Designing a minibinder against a TraR/DksA family regulator

The surface that the binder covered on this Micromonosporaceae TraR/DksA family transcriptional regulator was largely helical. It spanned two regions, one from the N-terminal part of the chain and one nearer the C-terminus, each mixing nonpolar and charged side chains.

Target sequence: MSTELQGRNTSEWIEQARVQLADQLDMHRAQLTELTDDTGDPRDAHTQAALIVAARRGYDQAVEALARIAEGRYGRCDKCGGDIPRERLEILPHARYCVPCTS

Starting binder, 67 residues with two helices: DADSKRKIILKAYKLFKIIIKIFRDIIAKAASKDDKGSKLEKIIFFIMLEEAKEAFDEFLARILNRQ

Computed backbone of the complex, before any changes:
């Protein structure tokens, strides 16, 4: 339920995306903690390094998407200003371009 | 035409979302132990799913943007 404090809460679907992105941010933070606290088998070092890179990328994407929500830009294409389909955002909540503008 | 292609693309995203949810549910139930190996396997699986979403999106973008 949205608050009536007239913040950045413009619709229910954006609030659902905010909650989902906040959960993903926390999950990536936990992944990075698990991967960097591991003092285990050196034979896993290559895999660990690749996973750290991927988790950090996911973390950064979640932060950027949350910033877009806070600034009222979420769901808008950075190239043409058109709407990004909600169905795409449900899969790729960090999407910045509509499908035609993705090059 | 552009409207028909757009509608097909949106249905593809909806279908893929359902498929991803099913895989996540299956793996979550299969990886029930709270040990180091299970935690690493869950991380690997989640990252692989995120990469699959990116590849799927890239594929659809190529289809939509073809001449």

All structures and binding effects here are model predictions, and experiments might show something different. Each candidate was made by mutating the incumbent, the best binder so far, and was then compared with it.

1. p.Tyr13Phe/p.Ile44Val/p.Glu54Arg was predicted to be severely damaging. In the incumbent, Tyr13 lay against target Glu87, Arg88 and Ile91, Ile44 met target Leu51, and Glu54 formed a salt bridge with target Arg57. The candidate could not be placed reliably, so its contacts were unknown. Repulsion between the two arginines was one possible cause.

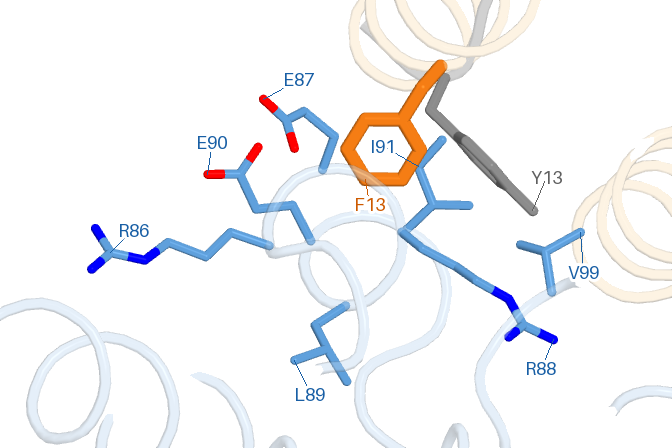
p.Tyr13Phe overlaid on the earlier pose near target Glu87, Arg88 and Ile91, with the old side chain gray, the new one orange and target residues blue. In every panel, a dashed line is a polar contact in that particular model; some don't hold up in repeat predictions, and the text doesn't count them.

2. p.Arg62Asp was predicted to be tolerated, with no real change. Neither side chain at this second-helix position made steady contact with the target, which probably explained why reversing the charge mattered so little. The incumbent stayed.

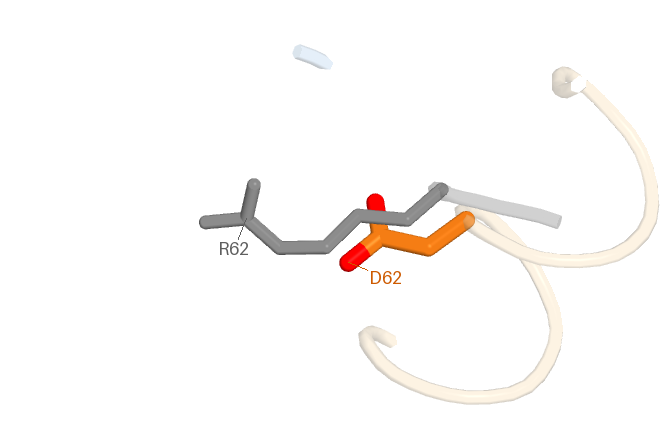
p.Arg62Asp, with no target residue near enough to show.

3. p.Ala2Lys/p.Leu64Tyr outperformed the incumbent in silico. Position 2 stayed clear of the target. Near the end of the second helix, Leu64 had touched target Val99, and Tyr64 reached Pro100 as well. Aromatic rings sit well against proline, a plausible source of the gain, although neither mutation was tested alone. Both were carried forward.

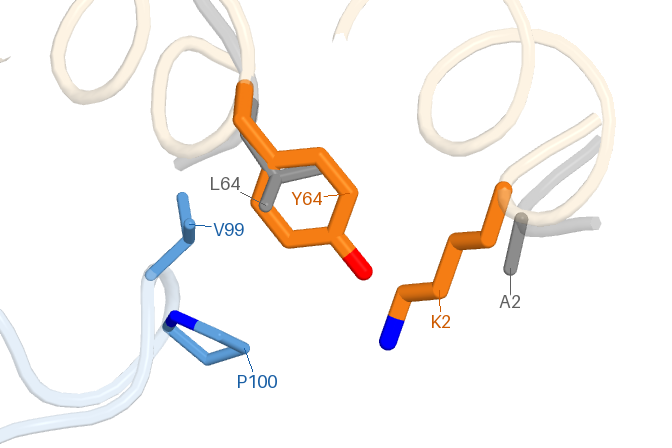
p.Ala2Lys/p.Leu64Tyr, with target Val99 and Pro100.

4. For p.Phe16Leu/p.Lys17Pro, the predicted effect was strongly negative. Both first-helix positions still touched target Ile91, and binder Lys53 gained a hydrogen bond to its backbone, but the salt bridge from Lys17 to target Glu90 vanished. Proline also lacks the backbone NH that a helix needs, so it may have strained the fold.

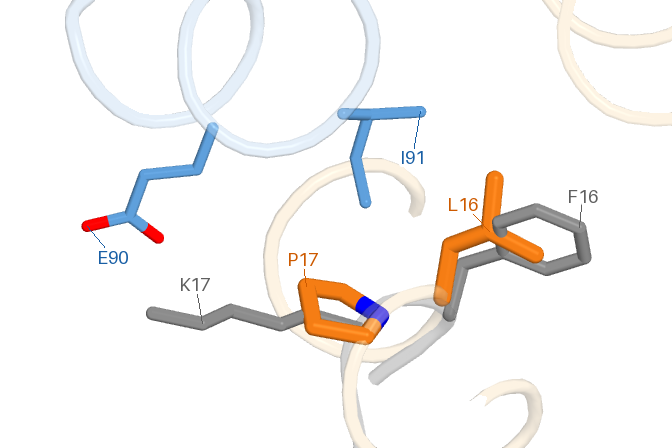
p.Phe16Leu/p.Lys17Pro beside target Glu90 and Ile91.

5. p.Leu10Ala was predicted to impair binding. Leu10 had rested on target Pro85 and Glu87, whereas alanine reached neither, and binder Lys14 and Lys17 lost packing too. New hydrogen bonds from the second helix evidently did not compensate. The leucine seemed to help seat the first helix.

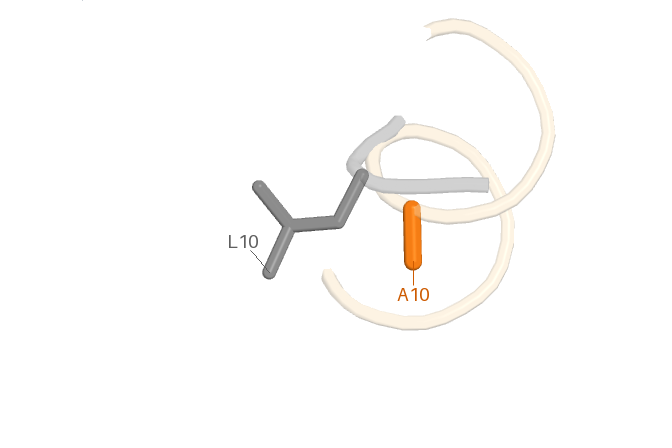
p.Leu10Ala, with the old binder overlaid on the new pose and no target residue in range.

6. p.Phe16His/p.Lys39Met/p.Lys53Arg underperformed badly in silico. His16 and Arg53 still met target Ile91, the arginine adding a hydrogen bond to its backbone, and Met39 still met target Glu34. These contacts did not explain the drop, though a more polar residue beside Ile91 or the loss of a positive charge beside Glu34 could have contributed.

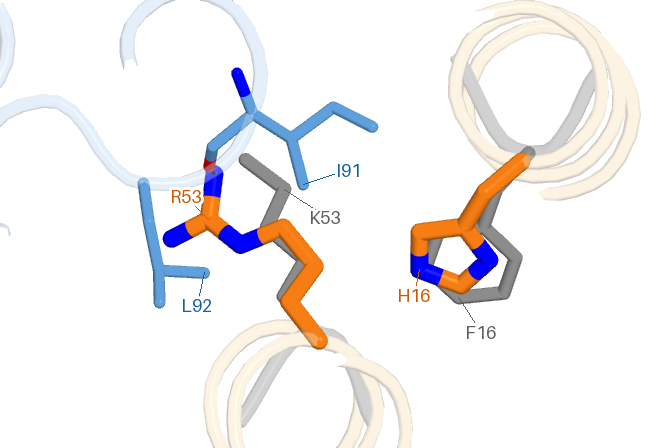
p.Phe16His and p.Lys53Arg near target Ile91 and Leu92.

7. p.Leu10Arg/p.Ile43Phe was predicted to impair binding greatly. Arg10 kept target Glu87 but lost Pro85. Ile43 had fitted against target Gln31, Glu34 and Leu35, while Phe43 touched only Gln31, and binder Lys39 also came away from Glu34. The rigid ring may have fitted poorly, but either mutation could have been responsible.

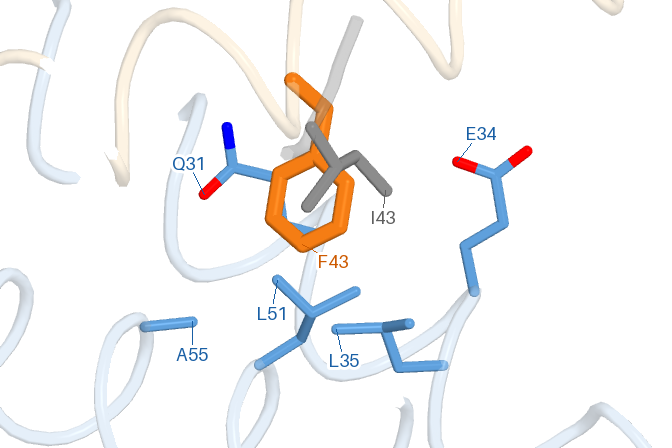
p.Ile43Phe among target Gln31, Glu34 and Leu35.

8. p.Lys53Ile was predicted to be advantageous. Both side chains lay against target Ile91, but isoleucine offered a wholly nonpolar partner, probably avoiding the cost of shielding a charge from water. Binder Ile20 replaced Phe16 against Ile91, Asn65 reached target Pro100, and Glu50 hydrogen-bonded to target His28, while Phe46 lost its packing on target Met27 and His28. This candidate became the incumbent.

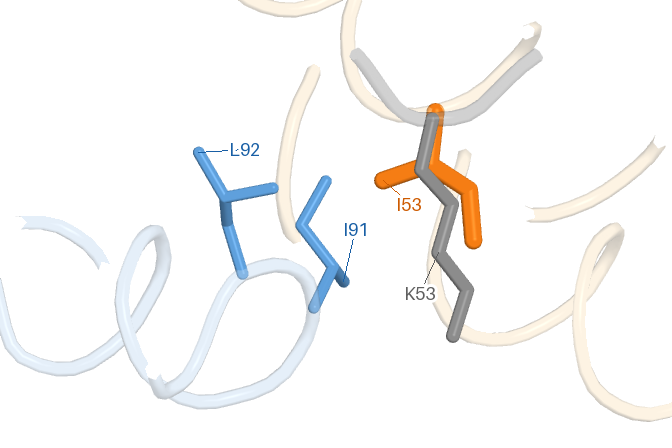
p.Lys53Ile next to target Ile91 and Leu92.

9. The predicted effect of p.Lys17His/p.Phe46Tyr/p.Ile53Tyr was heavily negative. His17 traded the salt bridge with target Glu90 for a hydrogen bond to its backbone. Tyr46 settled on target Met27, and Tyr53 stayed on target Ile91. Binder residues 10, 13 and 14 all lost their packing on target Glu87, suggesting that the first helix had been displaced.

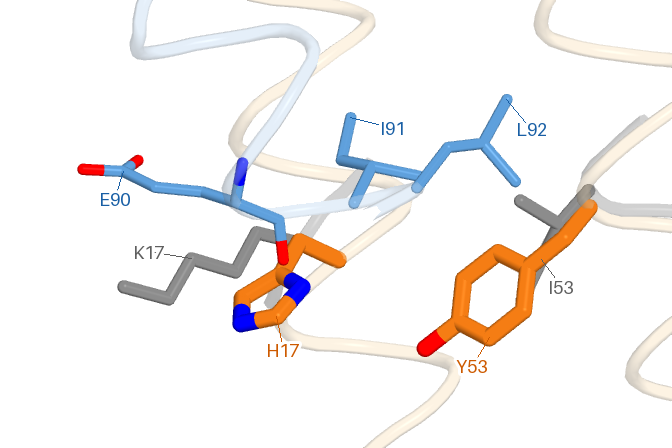
p.Lys17His and p.Ile53Tyr with target Glu90, Ile91 and Leu92.

10. p.Lys14Leu/p.Lys36His/p.Ile43Leu fell far below the incumbent in silico. Leu14 still touched target Glu87, though without a complementary charge. His36 lost the salt bridge that Lys36 had made with target Glu34, and Leu43 kept target Gln31 and Leu35 but not Glu34. Binder Lys39 took over the salt bridge, apparently without making up for the combined changes.

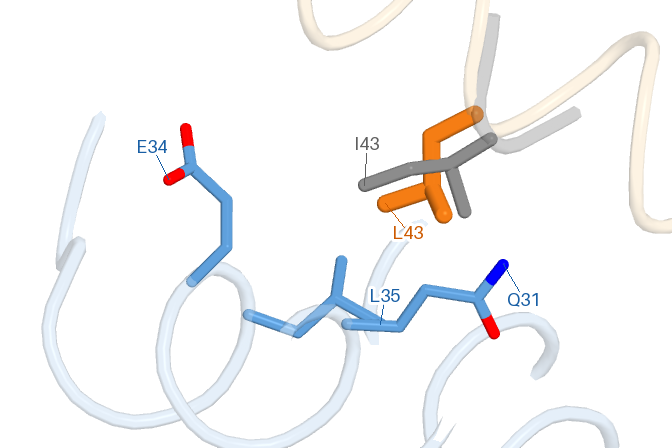
p.Ile43Leu with target Gln31, Glu34 and Leu35.

11. p.Tyr13Asp was predicted to be highly damaging. The tyrosine had spanned target Glu87, Arg88 and Ile91, whereas aspartate held no steady contact. Binder Leu10 and Lys14 lost their packing too, although Lys17 and Lys21 found new partners. This single mutation suggested that the ring anchored the first helix in a way that a short acidic side chain could not.

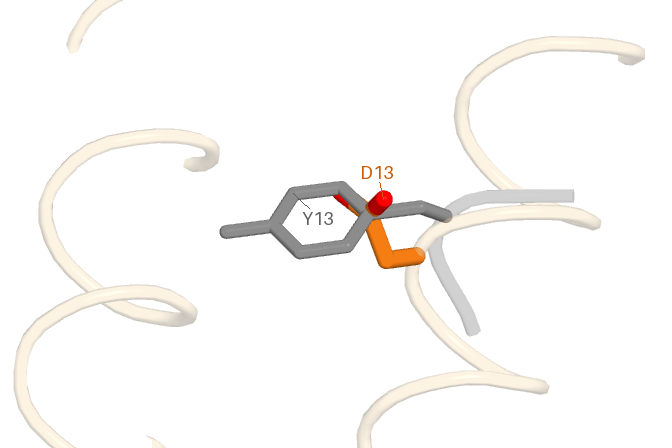
p.Tyr13Asp, with the old binder superimposed on the new pose and no target residue close enough to draw.

12. p.Arg6Met/p.Tyr13Glu was predicted to impair binding substantially. Met6 reached target Val99 and Pro100, where Arg6 had made no steady contact. Glu13 formed a salt bridge with target Arg88 but gave up Glu87 and Ile91. In light of candidate 11, loss of the ring was the likelier cause, with an ion pair a poor replacement for its broad packing.

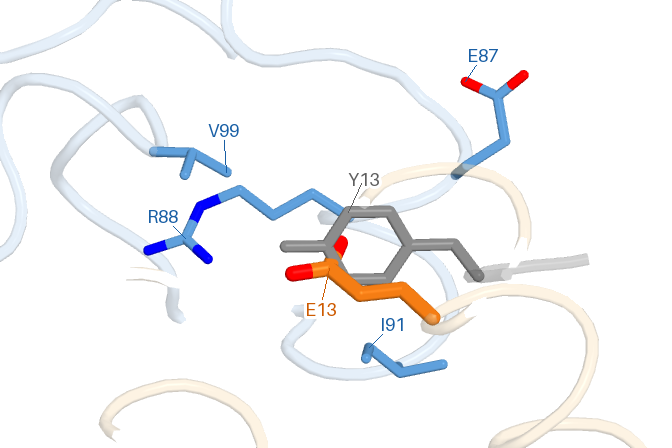
p.Tyr13Glu near target Glu87, Arg88, Ile91 and Val99.

13. With p.Lys14Arg, the predicted effect was neutral. Arginine kept the packing against target Glu87 and added a salt bridge. Surface ion pairs compete with water and often yield little, which may have applied here. The incumbent kept Lys14.

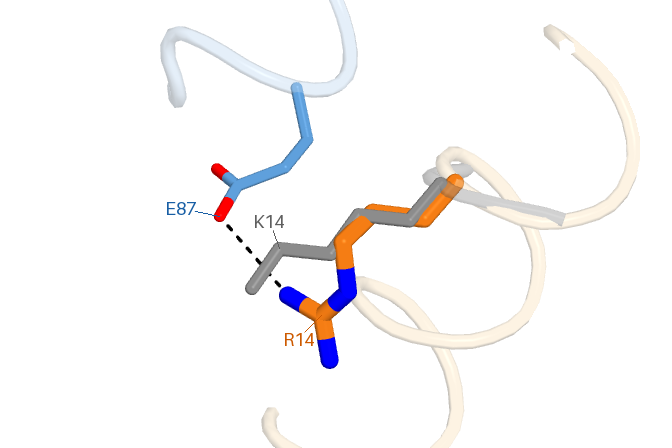
p.Lys14Arg beside target Glu87.

14. p.Lys17Leu/p.Ile47Val/p.Glu54Leu underperformed by a wide margin in silico. Val47 preserved the contacts with target Leu51 and Ala54. Leu17 still lay on target Glu90 and Ile91, and Leu54 only grazed target Arg57, Leu92 and His94. The salt bridges to Glu90 and Arg57 were both gone, plausibly leaving those target charges poorly compensated.

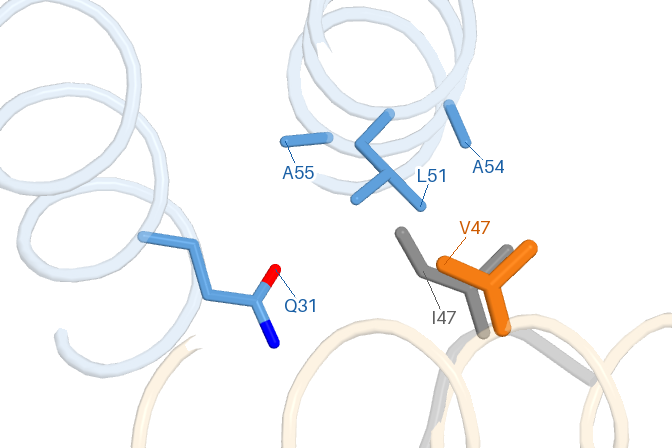
p.Ile47Val with target Gln31, Leu51, Ala54 and Ala55.

15. p.Arg6Met/p.Leu40Arg/p.Phe46Gln was predicted to improve binding. Met6 gained contact with target Val99. Leu40 had only brushed target Leu35 and Leu51, whereas Arg40 formed a salt bridge with target Asp44 and a hydrogen bond with target Gln48. Gln46 turned marginal contacts into packing on target Met27 and a hydrogen bond to target Gln31, though binder Glu50 lost its bond to target His28. Long polar side chains seemed to suit this region, but the credit could not be divided. All three mutations were kept.

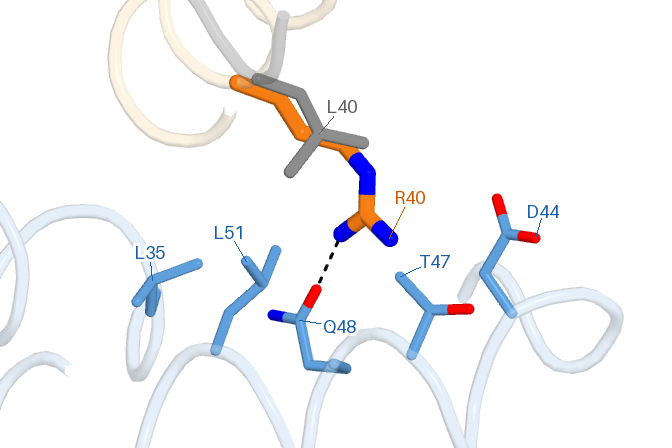
p.Leu40Arg with target Leu35, Asp44, Gln48 and Leu51.

16. For p.Ile44His/p.Gln46Asp/p.Asp57Ile, the predicted effect was sharply negative. His44 still met target Leu51, but the shorter Asp46 lost target Met27 and the hydrogen bond to target Gln31. Ile57 touched target Ile91 and Leu92, giving up the salt bridge to Arg88. The binder shifted and its first helix lost several contacts, perhaps because those polar pairs had helped to position it.

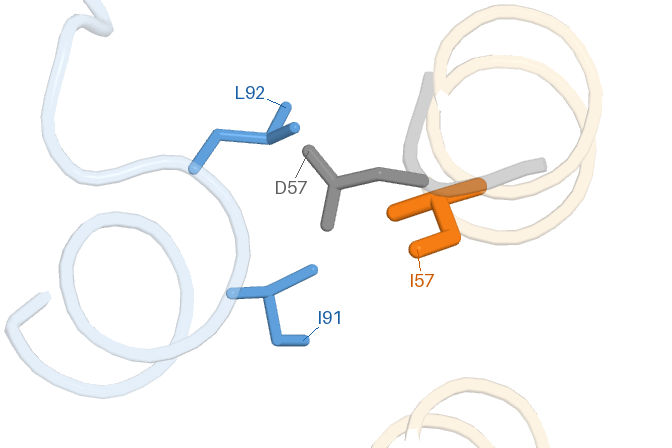
p.Asp57Ile near target Ile91 and Leu92, with the old binder overlaid on the new pose.

17. p.Phe45Gly/p.Glu51Gln performed on a par with the incumbent in silico. Position 45 had no steady target contact, and position 51 only skimmed target Ala54 before and after. Both seemed peripheral, although glycine generally makes a helix less stable. Neither mutation was kept.

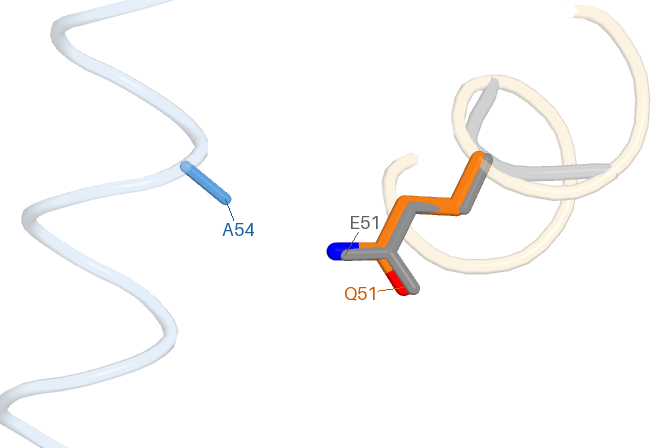
p.Glu51Gln near target Ala54.

18. p.Asp1Asn was predicted to be tolerated but no improvement. Neither residue at the binder's N-terminus engaged the target, so its charge probably had little bearing on the interface. The incumbent stayed.

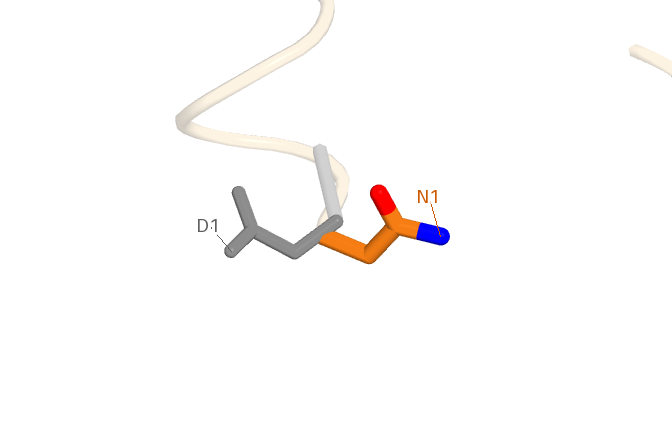
p.Asp1Asn, with no target residue close enough to appear.

19. p.Lys14Arg, now in the background carrying Met6, Arg40 and Gln46, again left predicted binding essentially unchanged. As in candidate 13, arginine added a salt bridge to the existing packing on target Glu87, suggesting that either basic residue served equally well. Lys14 remained.

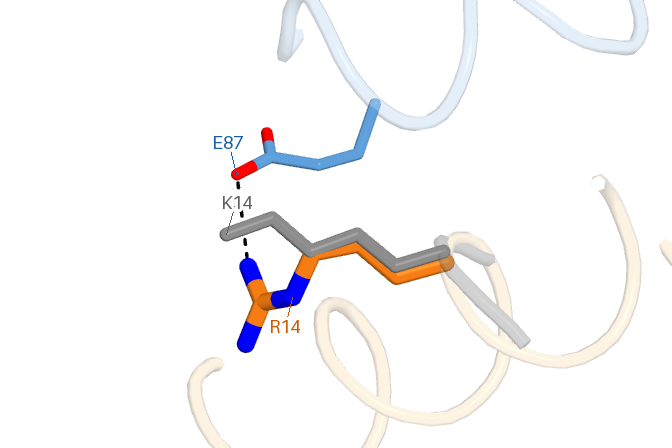
p.Lys14Arg alongside target Glu87.

The best design overall was candidate 15, which carried p.Ala2Lys/p.Arg6Met/p.Leu40Arg/p.Phe46Gln/p.Lys53Ile/p.Leu64Tyr. It far outperformed the starting binder in silico, and its interface was modelled with confidence.

Final sequence: DKDSKMKIILKAYKLFKIIIKIFRDIIAKAASKDDKGSKREKIIFQIMLEEAIEAFDEFLARIYNRQ

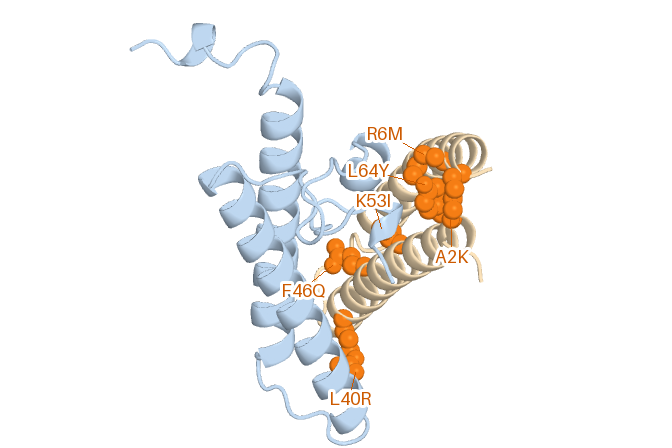
The whole final complex, with the target pale blue, the binder pale orange and side chains that differ from the start as orange spheres.

On the target's C-terminal region, the predictions favored broad packing flanked by complementary charges. Single mutations gave the clearest support to binder Tyr13 across target Glu87, Arg88 and Ile91, Leu10 on target Pro85 and Glu87, and nonpolar Ile53 against target Ile91. Binder Met6 and Tyr64 covered target Val99, the tyrosine reaching Pro100 too, though both arrived with other mutations.

On the N-terminal region, the favored design placed isoleucines at binder positions 43, 44 and 47 against target Leu35, Leu51 and Ala54. Around them, long polar side chains found partners: binder Arg40 with target Asp44 and Gln48, Gln46 with target Gln31, and Lys36 with target Glu34.

The predictions also favored keeping binder Lys17 opposite target Glu90, Glu54 opposite target Arg57, and Asp57 opposite target Arg88, although these were only ever changed in combinations. They argued against an acidic residue at binder position 13, alanine at position 10 and, less certainly, proline within the first helix or replacement of Ile43. Changing a charge away from the interface, or adding a salt bridge at position 14, brought no predicted benefit.